# A Nanobody Against FAM136A: Reading a Helical Surface

How does a small protein grip a surface made almost entirely of helices? The target is FAM136A from Brachionus, possibly only one domain of it. The site mixes oily side chains (Phe4, Val8, Met63, Met67, Leu78) with polar and charged ones (Gln9, Asp16, Arg21, Gln24, Gln71). A binder must satisfy both kinds at once, and a side chain that suits one patch may offend its neighbour.

No laboratory measurements stand behind what follows: the structures and the binding verdicts alike are computational predictions.

Target sequence: MENFANKVQEEIDSIDREYLRKIQGNMFRCNANCCDNPNISQTDLERCLETCSHPAVKAQQFMNQQMQEIQDRVQRCLMSCADEIKDKAMFNKAEDLVNSAEMKKCSAKCEDEMLKILPNYTKKMREWLSKGNNL

The binder is a nanobody, numbered sequentially from its first residue.

Starting binder, our first parent sequence: DVQLVESGGGLVQAGGSLGLSCAASGTDSSKNDVGWYRQAPGKQREMVATSTSGGITNYADSAKGRFTISRDNAKNTVYLQMNSLKPEDTAVYYCNYEYKIHRYYSLEYWGQGTQVTVSS

In the starting model, most contacts come from the binder's third loop, CDR3, with help from framework residues Asp1, Gln3 and Val5. Each candidate changes the current parent sequence, and a candidate predicted to bind better becomes the next parent.

## The middle of CDR3

Begin with two oily CDR3 residues. Ile101 packs against the target's Gln9 and Met67, and Leu107 against its Ala5. I wonder if you could help me understand the effect of Ile101Asn with Leu107Met on how well the binder recognises the target.

Prediction: recognition suffers, and badly. The model offers no reliable placement, so the new contacts cannot be read. Perhaps polar Asn101 is a poor replacement beside Met67, though the swaps are not separated. The parent stands.

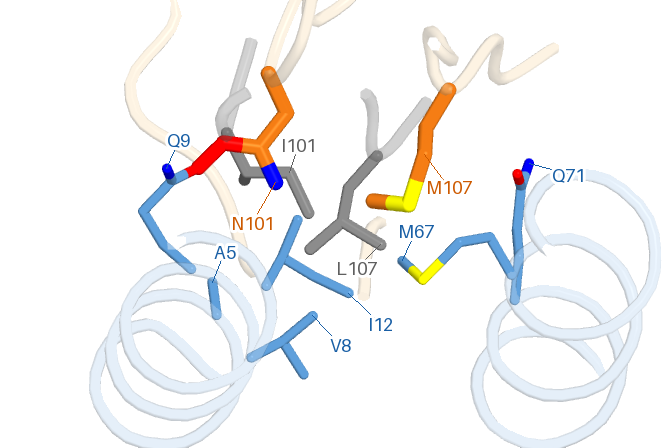
Ile101Asn and Leu107Met in close-up, old side chains gray and new ones orange, with the target's Ala5, Val8, Gln9, Ile12, Met67 and Gln71 in blue. Here and below, any dashes link polar atoms that lie close in one sampled model; the text goes by what most predictions agree on, which may be fewer bonds.

Now Tyr99, which only grazes the target's Asn6 and Gln9, and Ile101 again. Were the binder to carry Tyr99Phe and Ile101Val, how would it fare against the target relative to the parent sequence?

Prediction: likely better. Phe99 now packs on Ala5 and Gln9, and Val101 on Val8 and Gln9. Lys100 gains a backbone hydrogen bond to Gln9, and Leu107 also reaches Met67. Losing the tyrosine hydroxyl may suit the oily side of this patch. Both swaps join the parent sequence.

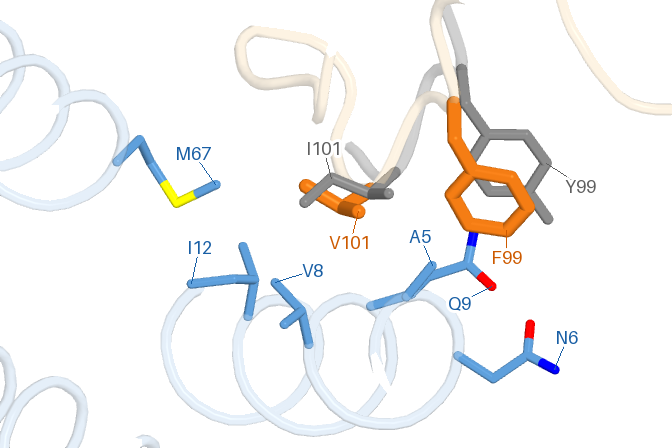
Tyr99Phe and Ile101Val in close-up, with target residues Ala5, Asn6, Val8, Gln9, Ile12 and Met67.

Val101 now sits on the target's Val8 and Gln9, while Leu107 touches Ala5, Val8 and Met67. Briefly: Val101Lys with Leu107Val, and binding?

Prediction: impairs it severely. No dependable pose emerges. A plausible culprit is the lysine, whose charge is ill matched to Val8, but the pair was tried together. Neither swap is kept.

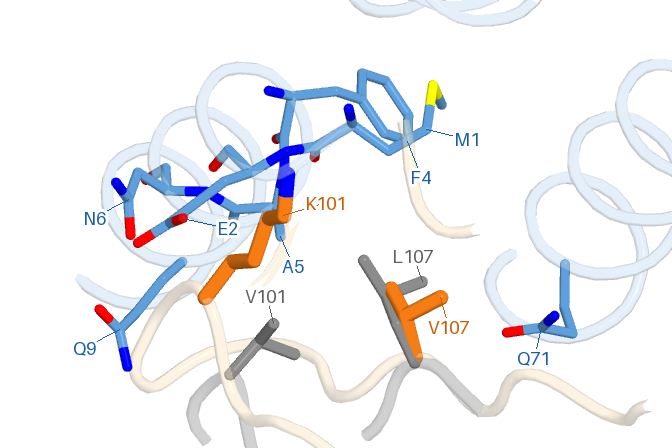
Val101Lys and Leu107Val laid onto the earlier design's pose, with target residues Met1, Glu2, Phe4, Ala5, Asn6, Gln9 and Gln71.

Next, the polar stretch. Arg103 forms a salt bridge with the target's Asp16 and a hydrogen bond to Gln24, despite lying near the like-charged Arg21. Tyr104 packs on Gln24 and hydrogen-bonds to it. Imagine a version of this binder that differs from the parent only by Arg103Glu and Tyr104His. How would its affinity for the target compare?

Prediction: much lower affinity than the parent. The interface cannot be modelled with confidence. Glu103 would set negative charge against Asp16, a likely but unproven cause. The parent is unchanged.

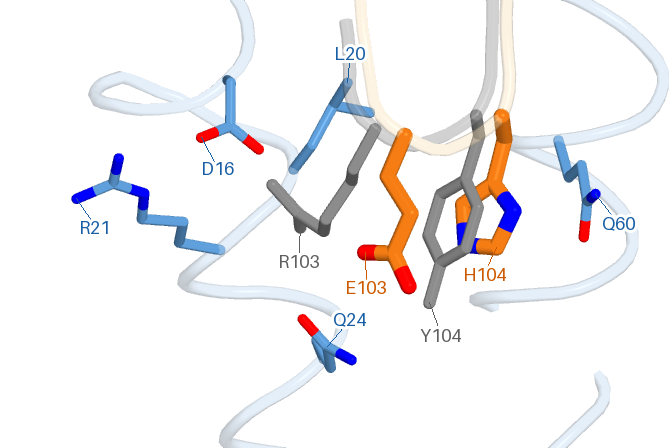
Arg103Glu and Tyr104His in close-up, with target residues Asp16, Leu20, Arg21, Gln24 and Gln60.

## CDR1 and the far end of CDR3

Gly26, in the first loop, shares a backbone-to-backbone hydrogen bond with the target's Glu2. Glu108, late in CDR3, uses its backbone to hydrogen-bond to Gln71. Does the Gly26Ala, Glu108Tyr variant retain less affinity for the target than the parent sequence?

Prediction: no, it holds more. The backbone of Ala26 now bonds to the target's Asn99 instead, Tyr108 keeps the backbone bond to Gln71, and Gln3 gains a hydrogen bond to Ser107. These contacts do not show which swap helps. Both are carried forward.

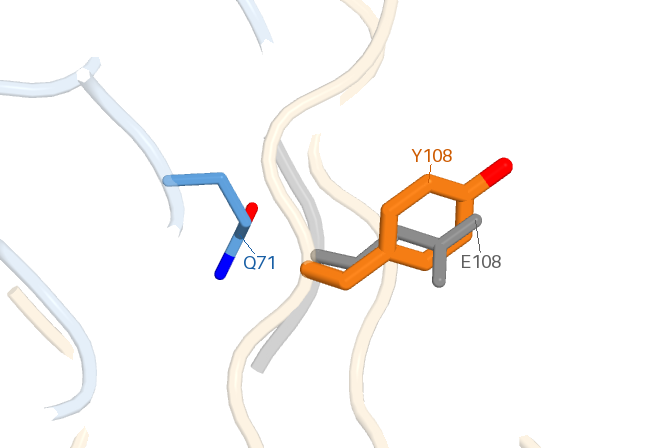
Glu108Tyr in close-up, with target residue Gln71.

Ser106 scarcely meets the target's Met67 and Gln71. Its neighbour Leu107 is busier, packing on Phe4, Ala5, Val8 and Met67. Does Ser106Pro with Leu107Thr improve binding to the target?

Prediction: no, it makes binding much worse. The modelled complex is too uncertain to yield contacts. Threonine is more polar than leucine and may suit these oily neighbours less, but proline's stiffness could matter too. Both swaps are dropped.

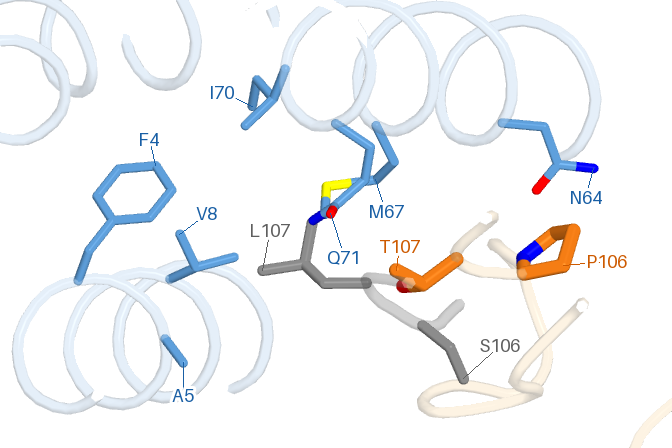
Ser106Pro and Leu107Thr in close-up, with target residues Phe4, Ala5, Val8, Asn64, Met67, Ile70 and Gln71.

Three positions move next. Val101 packs on the target's Val8 and Gln9, Tyr108 holds Gln71 through its backbone, and Tyr109 packs on Val74 and Leu78. What should we make of Val101Ala, Tyr108Gly and Tyr109Arg for recognition of the target?

Prediction: recognition suffers heavily. No trustworthy arrangement is found. Arg109 would bring charge to the oily pair Val74 and Leu78, one possible reason among three swaps. The parent remains.

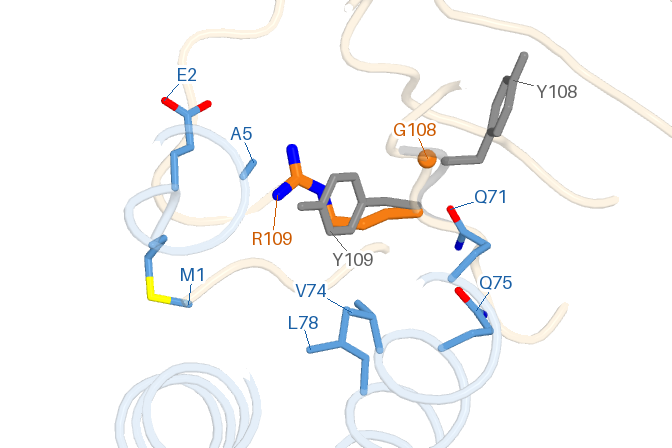
Tyr109Arg and Tyr108Gly laid onto the earlier design's pose, with target residues Met1, Glu2, Ala5, Gln71, Val74, Gln75 and Leu78.

Lys100 reaches the target's Gln9 through its backbone, Val101 packs on Val8 and Gln9, and Tyr104 hydrogen-bonds to Gln24. Were the binder to carry Lys100Tyr, Val101Tyr and Tyr104Asp, how would it fare against the parent sequence?

Prediction: likely far worse. Again the model cannot settle on a pose. Tyr101 is much bulkier than valine and may not fit, though the other two swaps could share the blame. None is adopted.

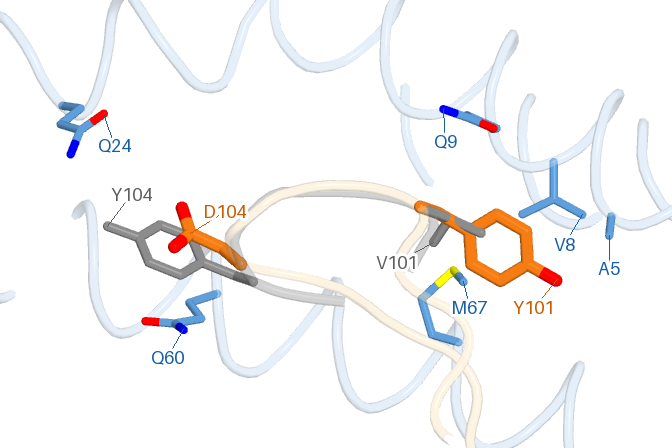
Val101Tyr and Tyr104Asp in close-up, with target residues Ala5, Val8, Gln9, Gln24, Gln60 and Met67.

## CDR1 beside position 99

Ala26 holds the target's Asn99 through its backbone, and Phe99 of the binder packs on Ala5, Asn6 and Gln9. Briefly: Ala26Phe with Phe99Val, and binding?

Prediction: impairs it. Phe26 only skims Glu2, Val99 only skims Ala5, and the backbone bond from Lys100 to Gln9 disappears. New packing by Asp1 on Ser107 and Ala23 on Val98 does not rescue the result. Val99 is probably too small to cover what phenylalanine covered, though Phe26 clouds the case. The parent keeps its place.

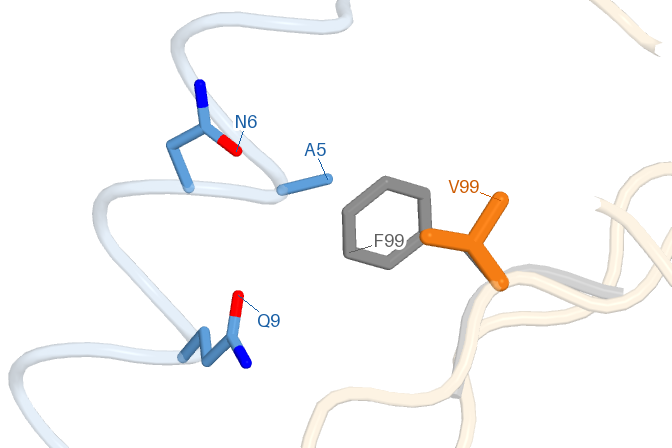
Phe99Val in close-up, with target residues Ala5, Asn6 and Gln9.

Asp28 lies just within reach of the target's Glu2, Phe99 packs as before, and Tyr108 bonds to Gln71 through its backbone. Imagine a version that differs from the parent only by Asp28Gly, Phe99Ala and Tyr108Phe. How would its affinity compare?

Prediction: lower affinity than the parent. Gly28 makes no steady contact and Ala99 hardly meets Ala5, while Lys100 again loses its bond to Gln9. Phe108 keeps the backbone bond and also packs on Gln71. The lost bulk at 99 is the likelier weakness, but three swaps came together. None is retained.

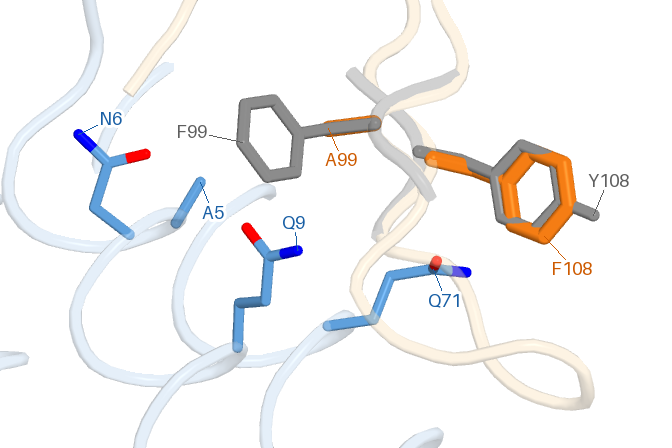
Tyr108Phe and Phe99Ala in close-up, with target residues Ala5, Asn6, Gln9 and Gln71.

## CDR3 from 101 to 109

Return to Val101, on the target's Val8 and Gln9, and Leu107, among Phe4, Ala5, Val8 and Met67. Does the Val101Pro, Leu107Tyr variant retain less affinity for the target than the parent?

Prediction: yes, it retains far less. The pose is too unsure to describe. Proline restricts the backbone and may prevent the loop from taking its shape, but Tyr107 is an equally untested suspect. The parent holds.

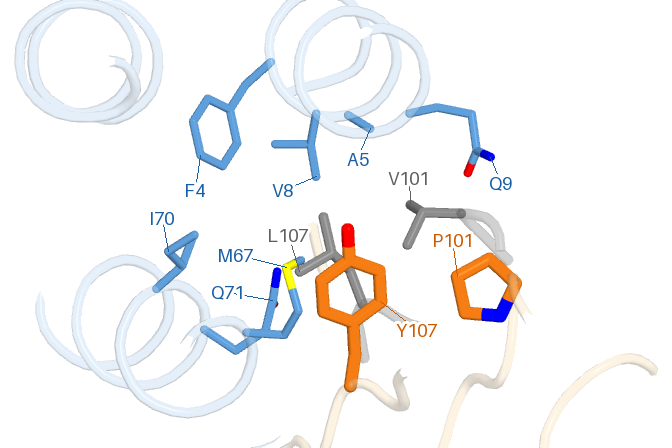
Val101Pro and Leu107Tyr in close-up, with target residues Phe4, Ala5, Val8, Gln9, Met67, Ile70 and Gln71.

What if position 107 stays oily but becomes aromatic, while Tyr109, which packs on the target's Val74 and Leu78, becomes charged? Does Leu107Phe with Tyr109Lys improve binding?

Prediction: no, it makes binding much worse. No interface can be read with confidence. Lys109, like the arginine tried there, would place positive charge by Val74 and Leu78, which may be the trouble. Neither swap survives.

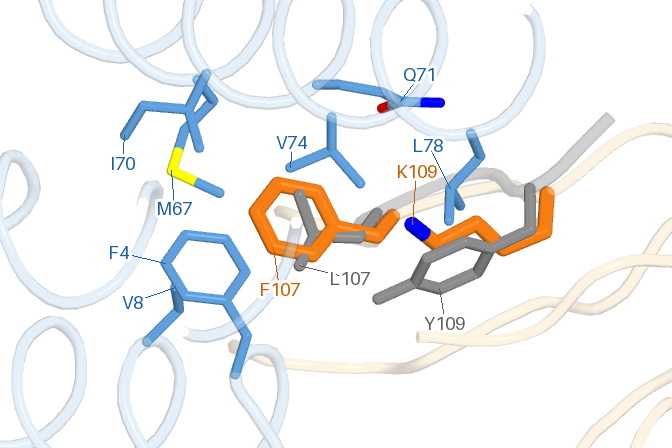
Leu107Phe and Tyr109Lys in close-up, with target residues Phe4, Val8, Met67, Ile70, Gln71, Val74 and Leu78.

Tyr105 packs on two target methionines, Met63 and Met67, and Leu107 lies on its four oily neighbours. Can you help me see what Tyr105Asp with Leu107Ile does to recognition?

Prediction: recognition suffers. Asp105 keeps only Met67, and Ile107 keeps Ala5 and Val8 but loses Phe4 and Met67. Tyr104 gains packing on Gln60. A charged, smaller aspartate is probably a poor partner for methionines, though Ile107 also gives up contacts. The parent stays put.

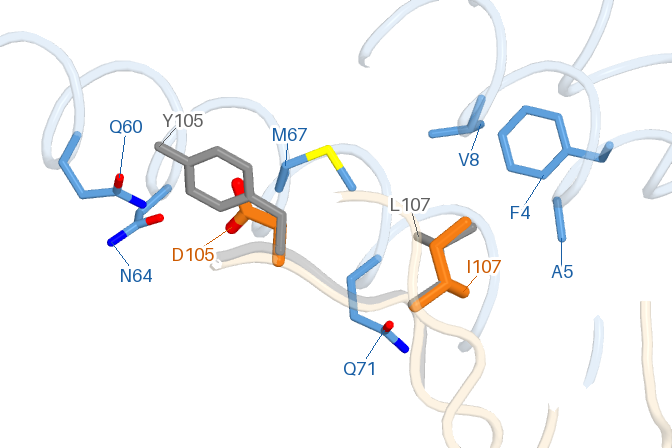
Leu107Ile and Tyr105Asp in close-up, with target residues Phe4, Ala5, Val8, Gln60, Asn64, Met67 and Gln71.

## CDR1 and CDR3 together

Asn32, in CDR1, has no steady contact with the target. Tyr105 and Leu107 pack as just described. Were the binder to carry Asn32Tyr, Tyr105Phe and Leu107Val, how would it fare relative to the parent sequence?

Prediction: likely better. Tyr32 packs on Glu2 and hydrogen-bonds to it, Phe105 covers Gln60, Met63 and Met67, and Tyr104 packs on Gln60. Val107 keeps only Val8. The added contacts at 32 and 105 may outweigh that loss, but no swap is tested alone. All three enter the parent sequence.

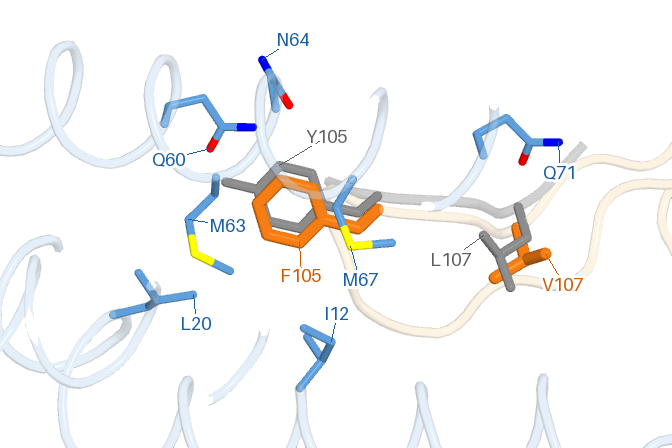
Tyr105Phe and Leu107Val in close-up, with target residues Ile12, Leu20, Gln60, Met63, Asn64, Met67 and Gln71.

Can one positive charge replace another? Arg103 still pairs with the target's Asp16 and bonds to Gln24, and Val101 still packs on Val8 and Gln9. Briefly: Val101Tyr with Arg103Lys, and binding?

Prediction: impairs it severely. The model gives no firm pose. Lysine preserves the charge, so the bulk of Tyr101 may be to blame, but the pairing leaves this open. The parent is kept.

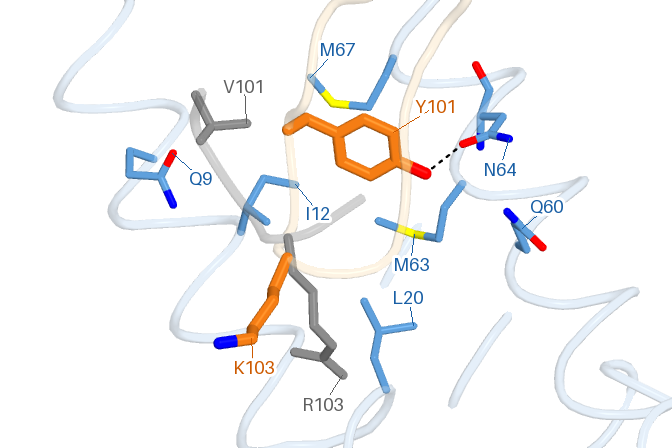
Val101Tyr and Arg103Lys in close-up, with target residues Gln9, Ile12, Leu20, Gln60, Met63, Asn64 and Met67.

Suppose instead that both of those positions become small and polar. Imagine a version that differs from the parent only by Val101Ser and Arg103Asn. How would its affinity for the target compare?

Prediction: much lower affinity than the parent. Its contacts cannot be assigned reliably. Asn103 has no charge to offer Asp16, a reasonable explanation that Ser101 prevents us from isolating. Both swaps are set aside.

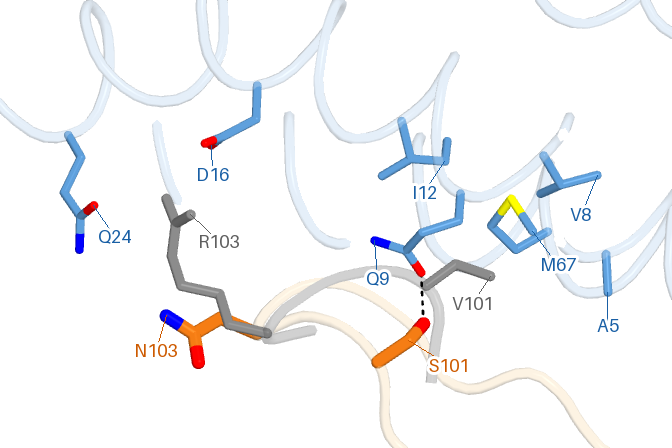
Val101Ser and Arg103Asn in close-up, with target residues Ala5, Val8, Gln9, Ile12, Asp16, Gln24 and Met67.

Val107 now packs on the target's Val8, as does Val101, which also touches Gln9. Does the Val101Leu, Val107Arg variant retain less affinity than the parent?

Prediction: yes, it retains far less. Leu101 packs on Gln9 and Ile12, and Arg107 on Gln71, so neither touches Val8. Phe105 gains Ile12, and the backbone of Tyr104 gains a bond to Gln60. Against that, Asp1 and Gln3 lose contacts with Leu78, and Tyr32 loses its bond to Glu2. Charged Arg107 probably suits the oily patch poorly, though Leu101 is not cleared. The parent endures.

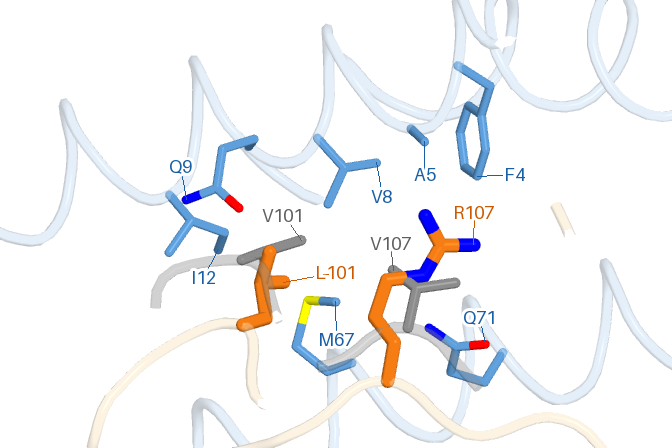
Val101Leu and Val107Arg in close-up, with target residues Phe4, Ala5, Val8, Gln9, Ile12, Met67 and Gln71.

Thr27 barely reaches the target's Glu2. Phe105 packs on Gln60, Met63 and Met67, and Tyr108 packs on Gln71 while bonding to it through its backbone. Does Thr27Asn with Phe105Ser and Tyr108Phe improve binding?

Prediction: no, it makes binding much worse. Asn27 just brushes Met1 and Glu2, Ser105 just brushes Met67, and Phe108 keeps both contacts with Gln71. Asp1 loses its backbone bond to Glu111. Small, polar Ser105 likely cannot replace the aromatic ring, though the swaps remain unseparated. None is carried forward.

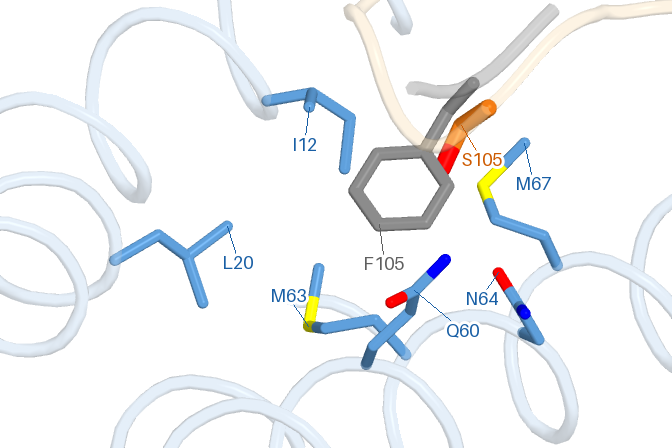
Phe105Ser in close-up, with target residues Ile12, Leu20, Gln60, Met63, Asn64 and Met67.

The best design overall is therefore the parent that carries Gly26Ala, Asn32Tyr, Tyr99Phe, Ile101Val, Tyr105Phe, Leu107Val and Glu108Tyr. It is predicted to bind far better than the starting binder.

Final binder: DVQLVESGGGLVQAGGSLGLSCAASATDSSKYDVGWYRQAPGKQREMVATSTSGGITNYADSAKGRFTISRDNAKNTVYLQMNSLKPEDTAVYYCNYEFKVHRYFSVYYWGQGTQVTVSS

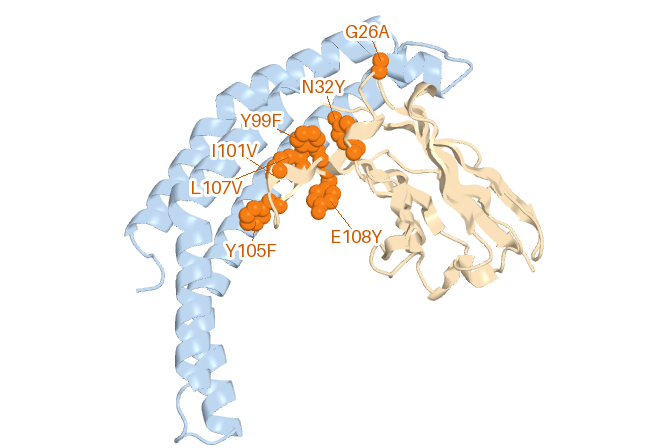
The whole final complex, target pale blue and binder pale orange, with side chains that differ from the start shown as orange spheres.

## What this target wants from a binder

The predictions favor a CDR3 that alternates oily and polar contacts. At 99, Phe is favored over the smaller Val and Ala, whose candidates also lose the neighbouring bond to Gln9. At 101, compact, oily Val is favored beside Val8 and Gln9. Polar, charged, bulky and proline replacements all appear in losing candidates, as do Ala and Leu, but always with partners.

Arg103 answers Asp16 and Gln24. Glu, Asn and even Lys fare badly there, again in company. His102 also contacts Asp16 but was never varied. Tyr104 serves Gln24 and Gln60, and candidates with His or Asp there lose.

Position 105 favors an aromatic ring over the methionines, not Asp or Ser. Position 107 favors an aliphatic side chain, but context matters: Val appears in both a losing and a winning candidate. At 108, the backbone bond to Gln71 survives with Glu, Tyr or Phe, so the side chain is not what makes it. Tyr109 suits Val74 and Leu78, where Arg and Lys are best avoided.

Outside CDR3, Tyr32 offers a useful reach to Glu2, while Asp1, Gln3 and Gln112 add framework contacts worth preserving. Above all, the predictions advise against placing charge on the oily patches or removing it opposite Asp16.